Redesigning a minibinder against an Sm protein

The target was a small nuclear ribonucleoprotein (Sm) from the TACK group.

Target sequence: MKIANVESVKMSSIATKKFAEELANLVGKKVLIETMDGTKYSGHLSGINEDLNIILSNLAGEENITKLVINGSFVKKIELTEKLFDLRALANRLEKVFPNNVKVMEELGAILVMDKIKVTEKGVEGSGLATIRVREIYEEYLRETTKRQ

Starting minibinder sequence: SPSEETFQMIKELVEEKASEAKSKEDIEKLRSFLEESFEYDFPNFSEEQRRELLNILEAYKKKLQ

Predicted starting complex, target first:
């Protein structure tokens, strides 16, 4: 058992937890995996561990392969290719339909429409008939950003 | 009232964002944003509503290093 010093051990433990947290945040997103031989695989990350063993699904260009497992020692790099949710772009679309009724709160990751409809990356929440229209615009935004990949 | 419904939406957002904070600095950035927002975006929030939101941030800040 090594006891180098308490701060060194604390920083290593914090860094390890932060790394694991960042790896977990990749799960469910589109990635591009480059292997050591230069081959590239694009798909959705279904699983990853700290040794970078990878499970991909929905592979681009491979209809017959439903899941691919890649040994972490063969992984050269992992690129997150999922498009980022662009809150301001969505807010601009909403402003055209609800002029002067759109508040963008980037620090909170949210848009308020008519002070009663909340729009975030997770979806649309609110009451009233306008919520239906807001949800339509939100879904159109998602479809547009997904198809341009 | 509309002000109370809006307040509850903001409260939920503040709680969610504060719970995701990784450092005391993250909380202080949220505090600065809220204080500015009380003047420009939500001038009708009461002093008690404003205090409640800031107390949420302080509670989460105490949990961080």
């Amino acid at each position: 058992m090594k006891i180098a010093n308490v701060e060194s051990v604390k920083m290593s433990s914090i860094a390890t937890k932060k790394f694991a947290e960042e790896l977990a945040n990749l799960v469910g997103k589109k990635v591009l995996i480059e292997t050591m031989d230069g081959t590239k695989y694009s798909g959705h990350l279904s699983g990853i561990n700290e040794d970078l063993n990878i499970i991909l699904s929905n592979l681009a260009g491979e209809e017959n392969i439903t899941k691919l497992v890649i040994n972490g020692s063969f992984v050269k790099k992992i690129e997150l290719t999922e498009k980022l949710f662009d809150l301001r772009a969505l807010a601009n679309r909403l402003e055209k339909v609800f002029p002067n009724n759109v508040k963008v709160m980037e620090e909170l990751g949210a848009i308020l429409v008519m002070d009663k409809i909340k729009v975030t990356e997770k979806g649309v929440e609110g009451s009233g008939l306008a919520t239906i229209r807001v949800r339509e615009i939100y879904e159109e935004y998602l479809r547009e950003t997904t198809k341009r990949q | 009232s509309p002000s109370e419904e809006t307040f509850q939406m903001i409260k939920e957002l503040v709680e969610e964002k504060a719970s995701e904070a990784k450092s005391k600095e993250d909380i202080e950035k949220l505090r600065s944003f809220l204080e500015e927002s009380f003047e420009y975006d939500f001038p009708n929030f009461s002093e008690e509503q404003r205090r409640e939101l800031l107390n949420i941030l302080e509670a989460y800040k105490k949990k961080l290093q």

Every structure and every statement about binding here came from prediction, not from measurement.

The first step made three replacements in the binder, E5Y, E16Y and F42T, and predicted binding was much weaker. In helix 1, E5 had only grazed target K116, while E16 had formed a salt bridge with target K122. The loop residue F42 had rested against target M105 and L112. The variant could not be placed reliably on the target. Losing a charge pair and a large nonpolar ring could both have mattered, but their effects were not separated. The starting design remained the current lead.

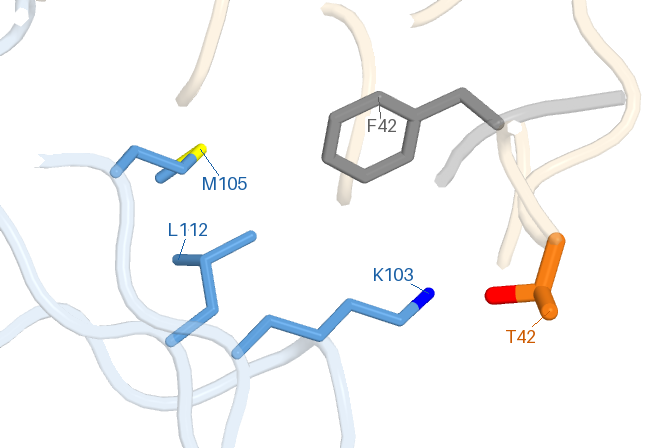
F42T is shown near target K103, M105 and L112, with the variant laid onto the earlier pose, the old side chain gray, the new one orange and target residues blue. The close-ups each come from a single predicted structure, whose polar contacts are dashed; the text counts only contacts that most of the models share.

The second step, K17R in helix 1, left predicted binding about the same. Arginine kept the lysine's packing against target L108 and added a hydrogen bond to that residue's backbone, but binder V14 lost its own contact with the same leucine. The gain and the loss may have offset each other, and the replacement was not kept.

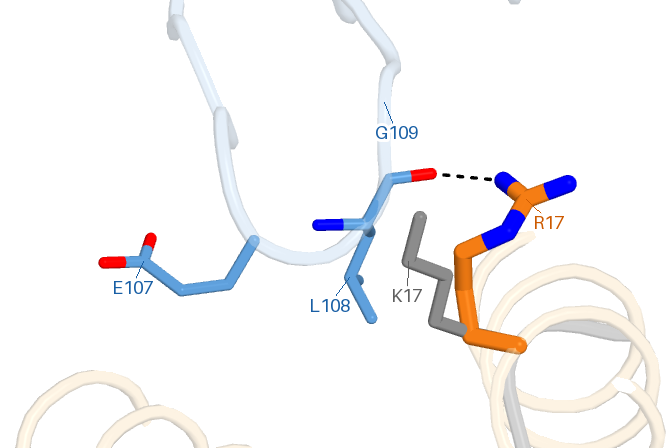
K17R is shown beside target E107, L108 and G109.

The third step, L13N, was predicted to destabilize the complex greatly and was discarded. From helix 1, the leucine had packed against target L108, A110 and K118, whereas the asparagine variant had no dependable bound position. Asparagine is close to leucine in size, but its amide is costly to bury without hydrogen bond partners, so it probably suited this largely nonpolar surface poorly.

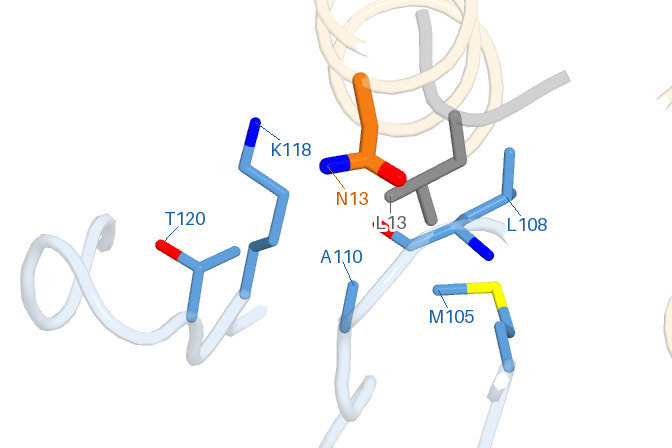
L13N is shown among target M105, L108, A110, K118 and T120.

The fourth step combined L13I, V14W and K17N in helix 1 and was computed to be strongly unfavorable. All three original side chains had lain against target L108, and the variant's placement was uncertain. A differently branched residue, a bulky ring and a short amide may together have spoiled the fit around that leucine, though none could be singled out. The current lead stood.

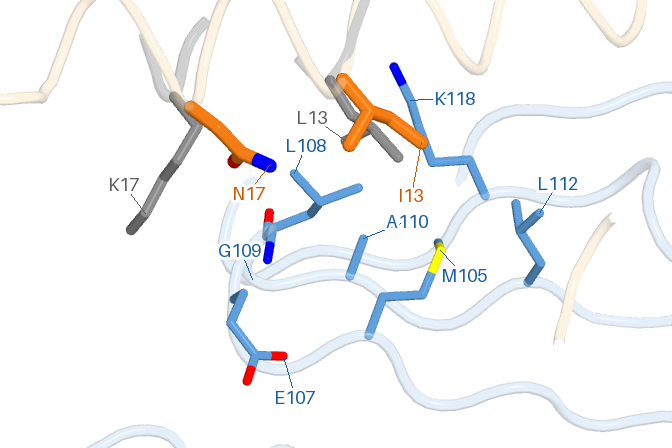
L13I and K17N are shown near target L108, A110 and K118, with the variant laid onto the earlier pose.

With T6Q, I10L and L30I, the fifth step gave weaker predicted binding and was not adopted. In helix 1, T6 had made a hydrogen bond to the backbone of target D115, and I10 had packed against target M105. In helix 2, L30 had leaned on target E107. No trustworthy arrangement emerged for the variant. Glutamine's longer reach might have displaced the hydrogen bond, but either change in nonpolar shape could also have contributed.

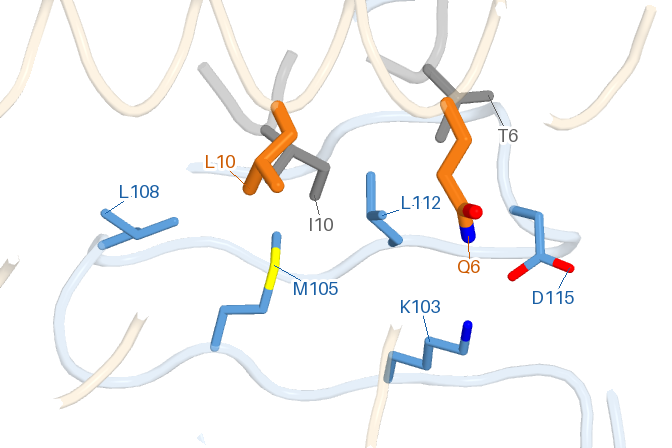
I10L and T6Q are shown with target M105, L112 and D115.

The sixth step tried L30I alone, and predicted binding hardly moved. The leucine's packing against target E107 gave way to a glancing contact between isoleucine and target L108. That tolerance suggested that the previous loss involved T6Q, I10L or the combination, rather than L30I by itself. The current lead did not change.

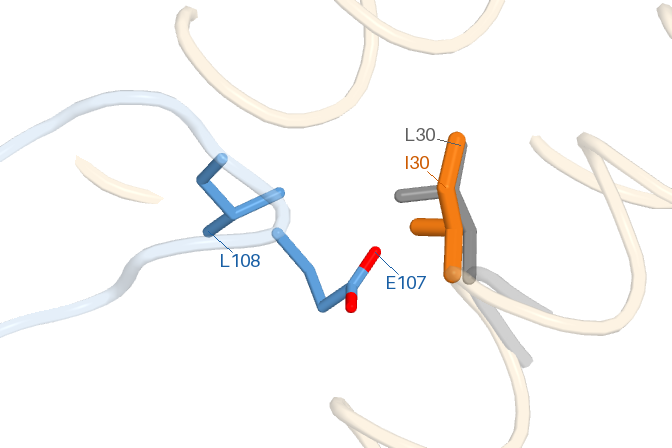
L30I is shown next to target E107 and L108.

The seventh step, K22N in a binder loop, was computed to be neutral and was not retained. Neither lysine nor asparagine made a lasting contact with the target, so removing this charge presumably left the interface undisturbed.

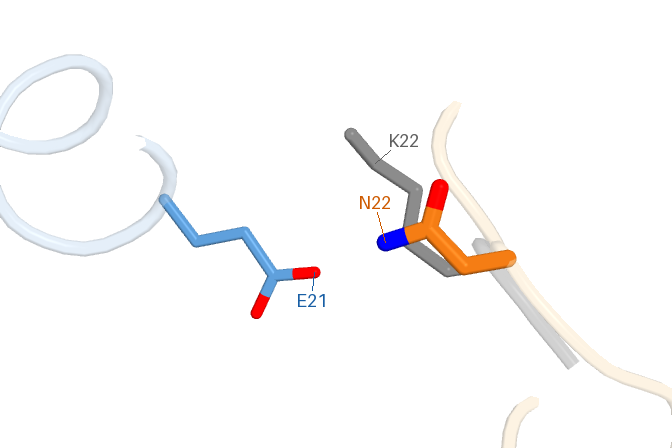
Binder K22N is shown with target E21.

The eighth step introduced E5A, K17E and F42Y, which were predicted to destabilize the complex severely. On helix 1, E5 had brushed target K116 and K17 had packed against target L108, while F42 in the loop had covered target M105 and L112. The variant had no reliable bound position. Reversing a charge at binder position 17, near target E107, or bringing a hydroxyl to a nonpolar patch might have been responsible. All three replacements were dropped.

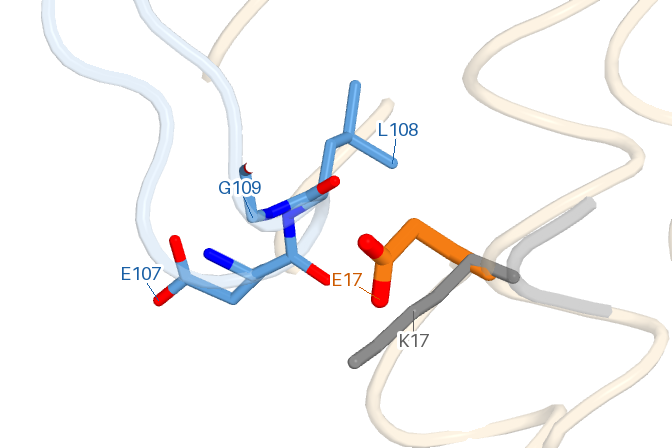
K17E is shown near target E107, L108 and G109, with the variant laid onto the earlier pose.

Predicted binding was weaker after the ninth step, F33E, so the starting design stayed in place. The phenylalanine had reached from helix 2 across target M105, E107 and L108, and where the variant sat was unclear. Glutamate likely gave up that broad packing while bringing a negative charge close to the acidic target E107.

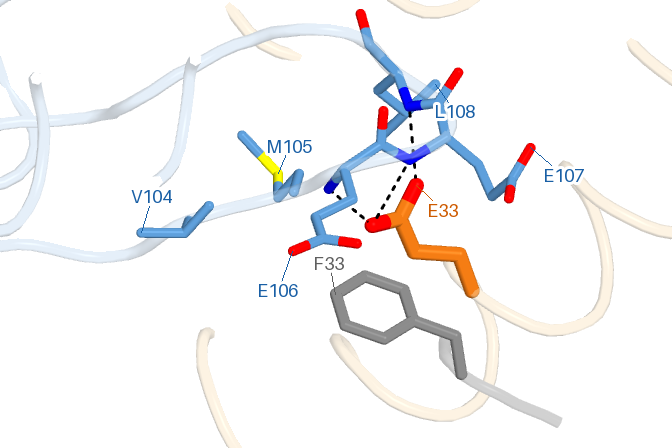
F33E is shown facing target M105, E106, E107 and L108.

The tenth step, M9I in helix 1, made predicted binding stronger. Methionine had packed against target K116 alone, whereas isoleucine also met target L112 and K118. Its compact, branched shape appeared to fit these strand residues better than the flexible methionine did. Although lysines end in a charge, their long carbon chains offer useful surface to a nonpolar neighbor. The M9I design became the current lead.

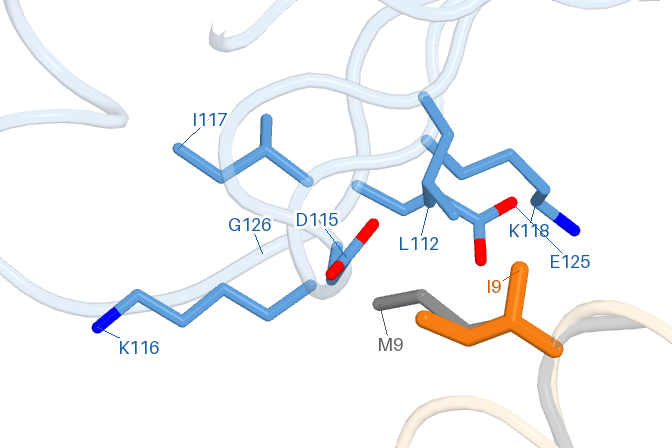
M9I is shown among target L112, D115, K116 and K118.

The eleventh step, F42I, was computed to be highly unfavorable and was rejected. In the current lead, this loop phenylalanine had packed against target K103, M105 and L112. Isoleucine held no steady contact, and the backbone hydrogen bond from binder D41 to target K103 disappeared too. Nonpolar character alone seemed insufficient here, and the ring's reach and flat face probably helped seat the neighboring backbone.

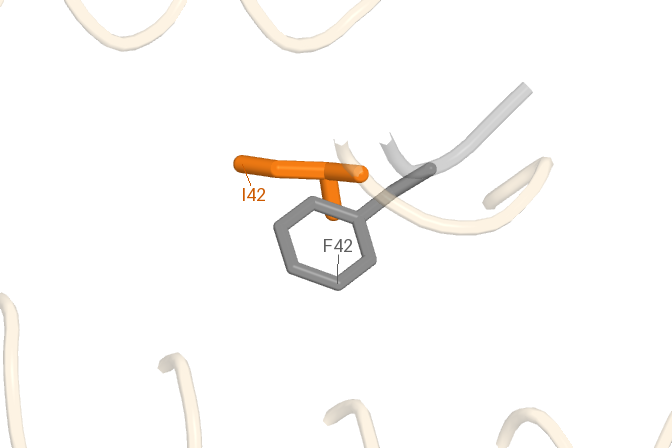
F42I is shown with the old binder laid onto the new pose and no target residue near enough to draw.

The twelfth step, D41F in helix 2, was predicted to stabilize the complex. Aspartate had contributed a backbone hydrogen bond to target K103. Phenylalanine preserved that bond and added packing against target K103 and M105, plausibly extending the nonpolar patch beside binder F42. A residue that interacts through its backbone can still have a side chain worth changing. D41F joined M9I in the current lead.

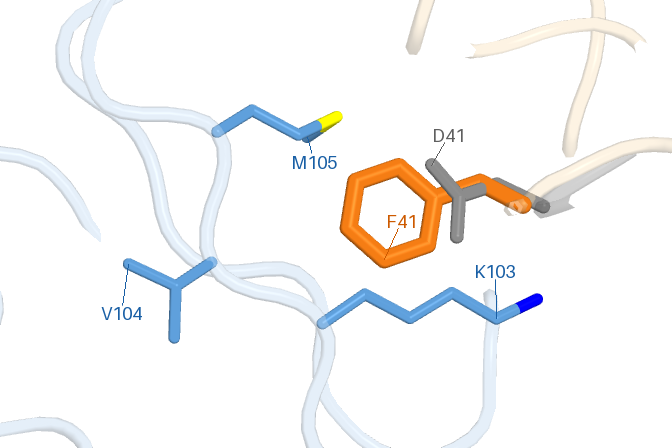
D41F is shown beside target K103, V104 and M105.

In the thirteenth step, V14Y in helix 1 weakened predicted binding, and valine was retained. Both side chains packed against target L108, so the contacts did not explain the difference. The larger tyrosine may simply have been harder to accommodate.

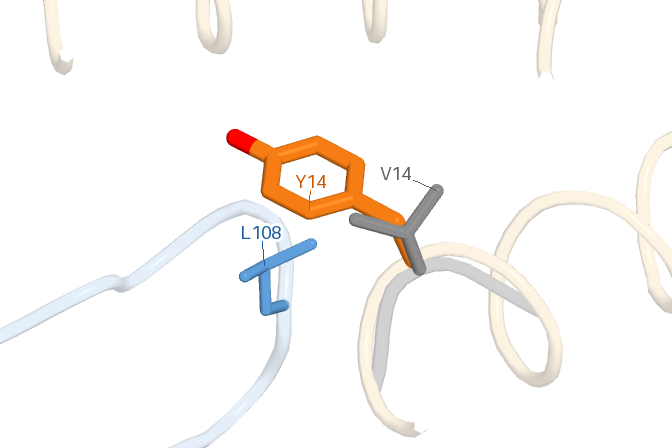
V14Y is shown with target L108.

The fourteenth step, K29R in helix 2, made no appreciable difference to predicted binding. Neither residue engaged the target consistently, and the positive charge was conserved. The current lead stayed as it was.

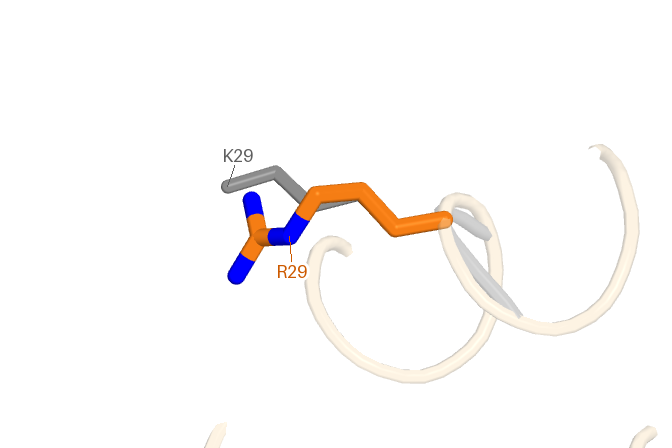
K29R is shown with the old binder laid onto the new pose and no target residue within drawing distance.

The fifteenth step brought together K29R, L30I and K61Y and was computed to be favorable. In helix 2, R29 now just reached target E107, while I30 skimmed target E107 and L108 much as the leucine had. Position 61 in helix 3 had no steady target contact before or after. These small differences did not account for the gain. K29R and L30I had each been neutral alone, the latter in an earlier design, but K61Y was never isolated, so the credit belonged to the set. All three entered the current lead.

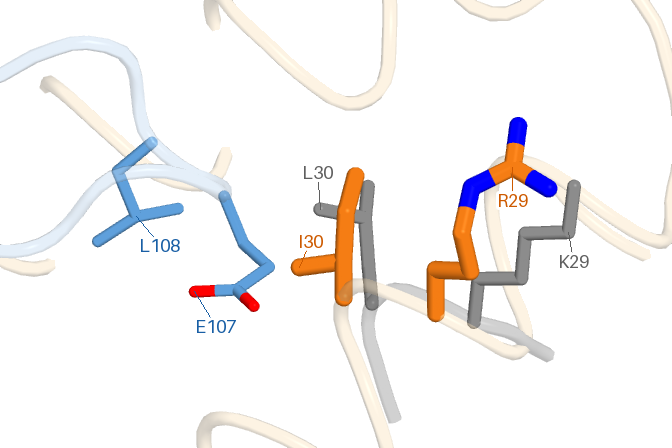
L30I and K29R are shown near target E107 and L108.

The sixteenth step, L13R in helix 1, was predicted to destabilize the complex. Arginine kept the leucine's packing against target L108, A110 and K118 and extended it to target T120. It also made hydrogen bonds to the backbones of target L108 and G109 and a salt bridge with target E121. However, its charge lay close to target K122, and binder I9 lost its contact with target L112. Repulsion, disturbed packing and the cost of taking a charge out of water may have outweighed the additions. Leucine stayed.

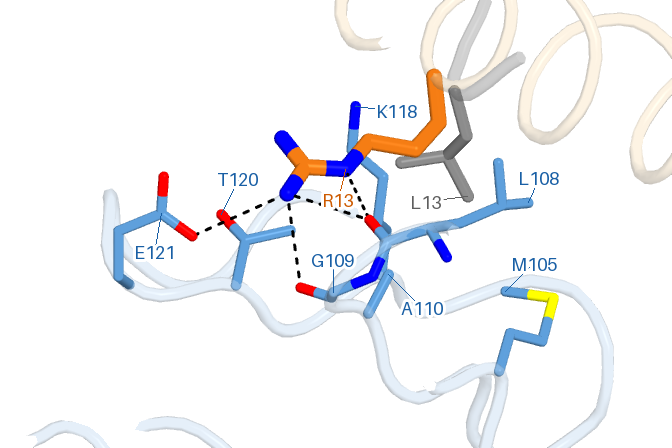
L13R is shown among target L108, G109, A110, K118, T120 and E121.

Predicted binding was far weaker after the seventeenth step, which combined L13P, E20K and F33I. Binder L13 and F33 had both packed around target L108, from helices 1 and 2, while E20 in helix 1 had only brushed target K122. The variant could not be positioned with confidence. Proline may have distorted helix 1, isoleucine may have covered less than the ring, and the new lysine may have repelled target K122. None was carried forward.

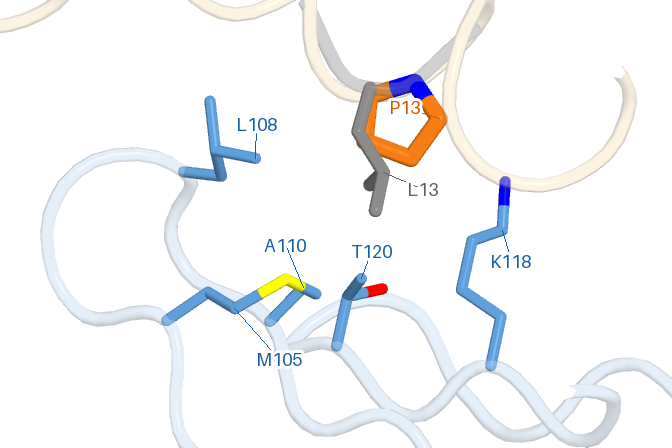
L13P is shown near target L108, A110 and K118, with the variant laid onto the earlier pose.

The eighteenth step applied K17R to the current lead, and the predicted stability of the complex was essentially unchanged. Here the helix 1 lysine had packed against target E107 and L108. Arginine retained only the latter contact and again made a hydrogen bond to that leucine's backbone. As before, an added hydrogen bond brought no clear benefit, and lysine was kept.

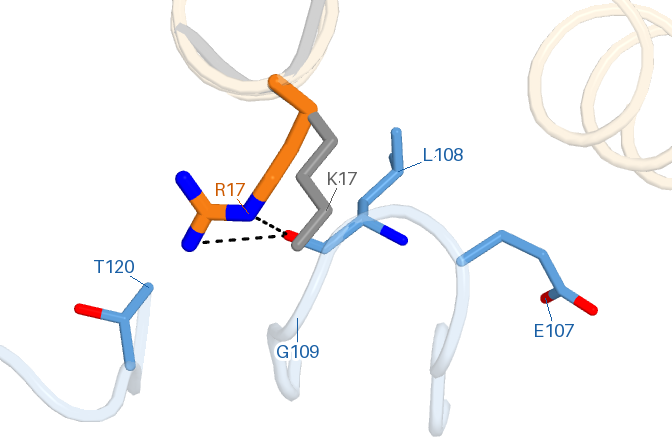
K17R is shown with target E107, L108, G109 and T120, with the old binder laid onto the new pose.

The nineteenth step, I10V, K17V and F42W, was computed to be very unfavorable and was set aside. In helix 1, the shorter V10 lost contact with target M105, and V17 kept target L108 but not E107. In the loop, W42 met target M105 but no longer L112. Binder E12 also lost its salt bridge with target K118, and binder F41 its packing against target M105. Such scattered losses suggested a shift in the overall fit that could not be assigned to one replacement.

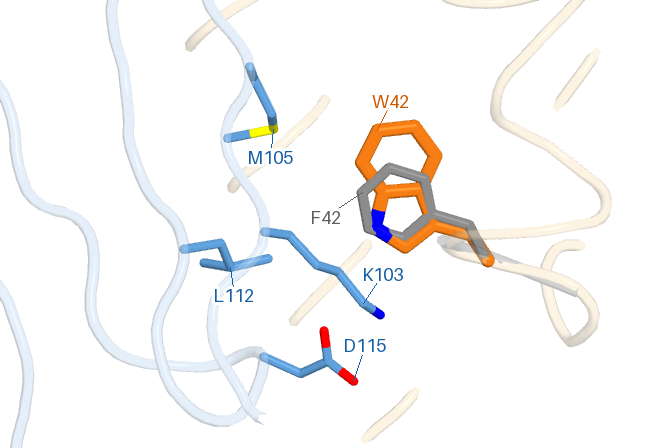
F42W is shown near target K103, M105, L112 and D115, with the old binder laid onto the new pose.

The best design overall came from the fifteenth step and carried M9I, K29R, L30I, D41F and K61Y. Its predicted binding was much stronger than that of the starting design, and its interface was modelled with confidence.

Final minibinder sequence: SPSEETFQIIKELVEEKASEAKSKEDIERIRSFLEESFEYFFPNFSEEQRRELLNILEAYYKKLQ

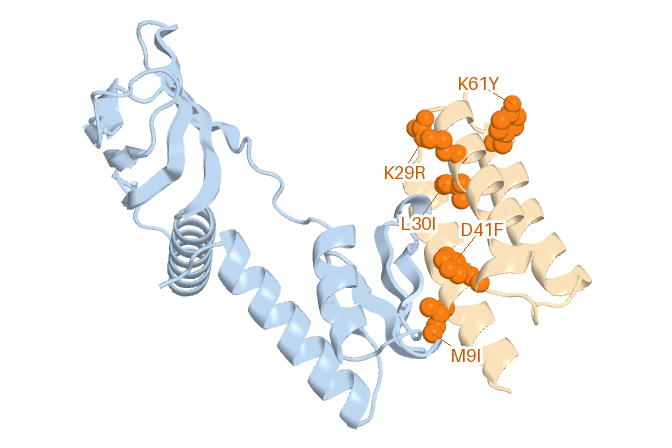
The whole final complex is shown with the target pale blue, the binder pale orange and the side chains that differ from the start as orange spheres.

The predictions favored well-fitted nonpolar side chains over target M105, L108, A110 and L112 and the adjoining lysines. On binder helix 1, this meant isoleucine at 9, leucine at 13 and a small valine at 14, with I10 retained against target M105. Further along the binder, it meant phenylalanine at 33, 41 and 42, all meeting target M105.

Around this core, the favored design kept hydrogen bonds from binder T6 to the backbone of target D115 and from the backbone of binder F41 to target K103. Binder E12 and E16 paired with target K118 and K122, although their individual value was not tested. Binder position 17 accepted either lysine or arginine, and binder R29, I30 and Y61 were favored as a group for reasons that remained unclear.

The predictions argued against asparagine or arginine at binder position 13, tyrosine at 14 and glutamate at 33. They also disfavored every variant that gave up binder F42, though only isoleucine was tested there alone. For this target, they favored extending snug nonpolar packing over adding hydrogen bonds or charges that disturbed it.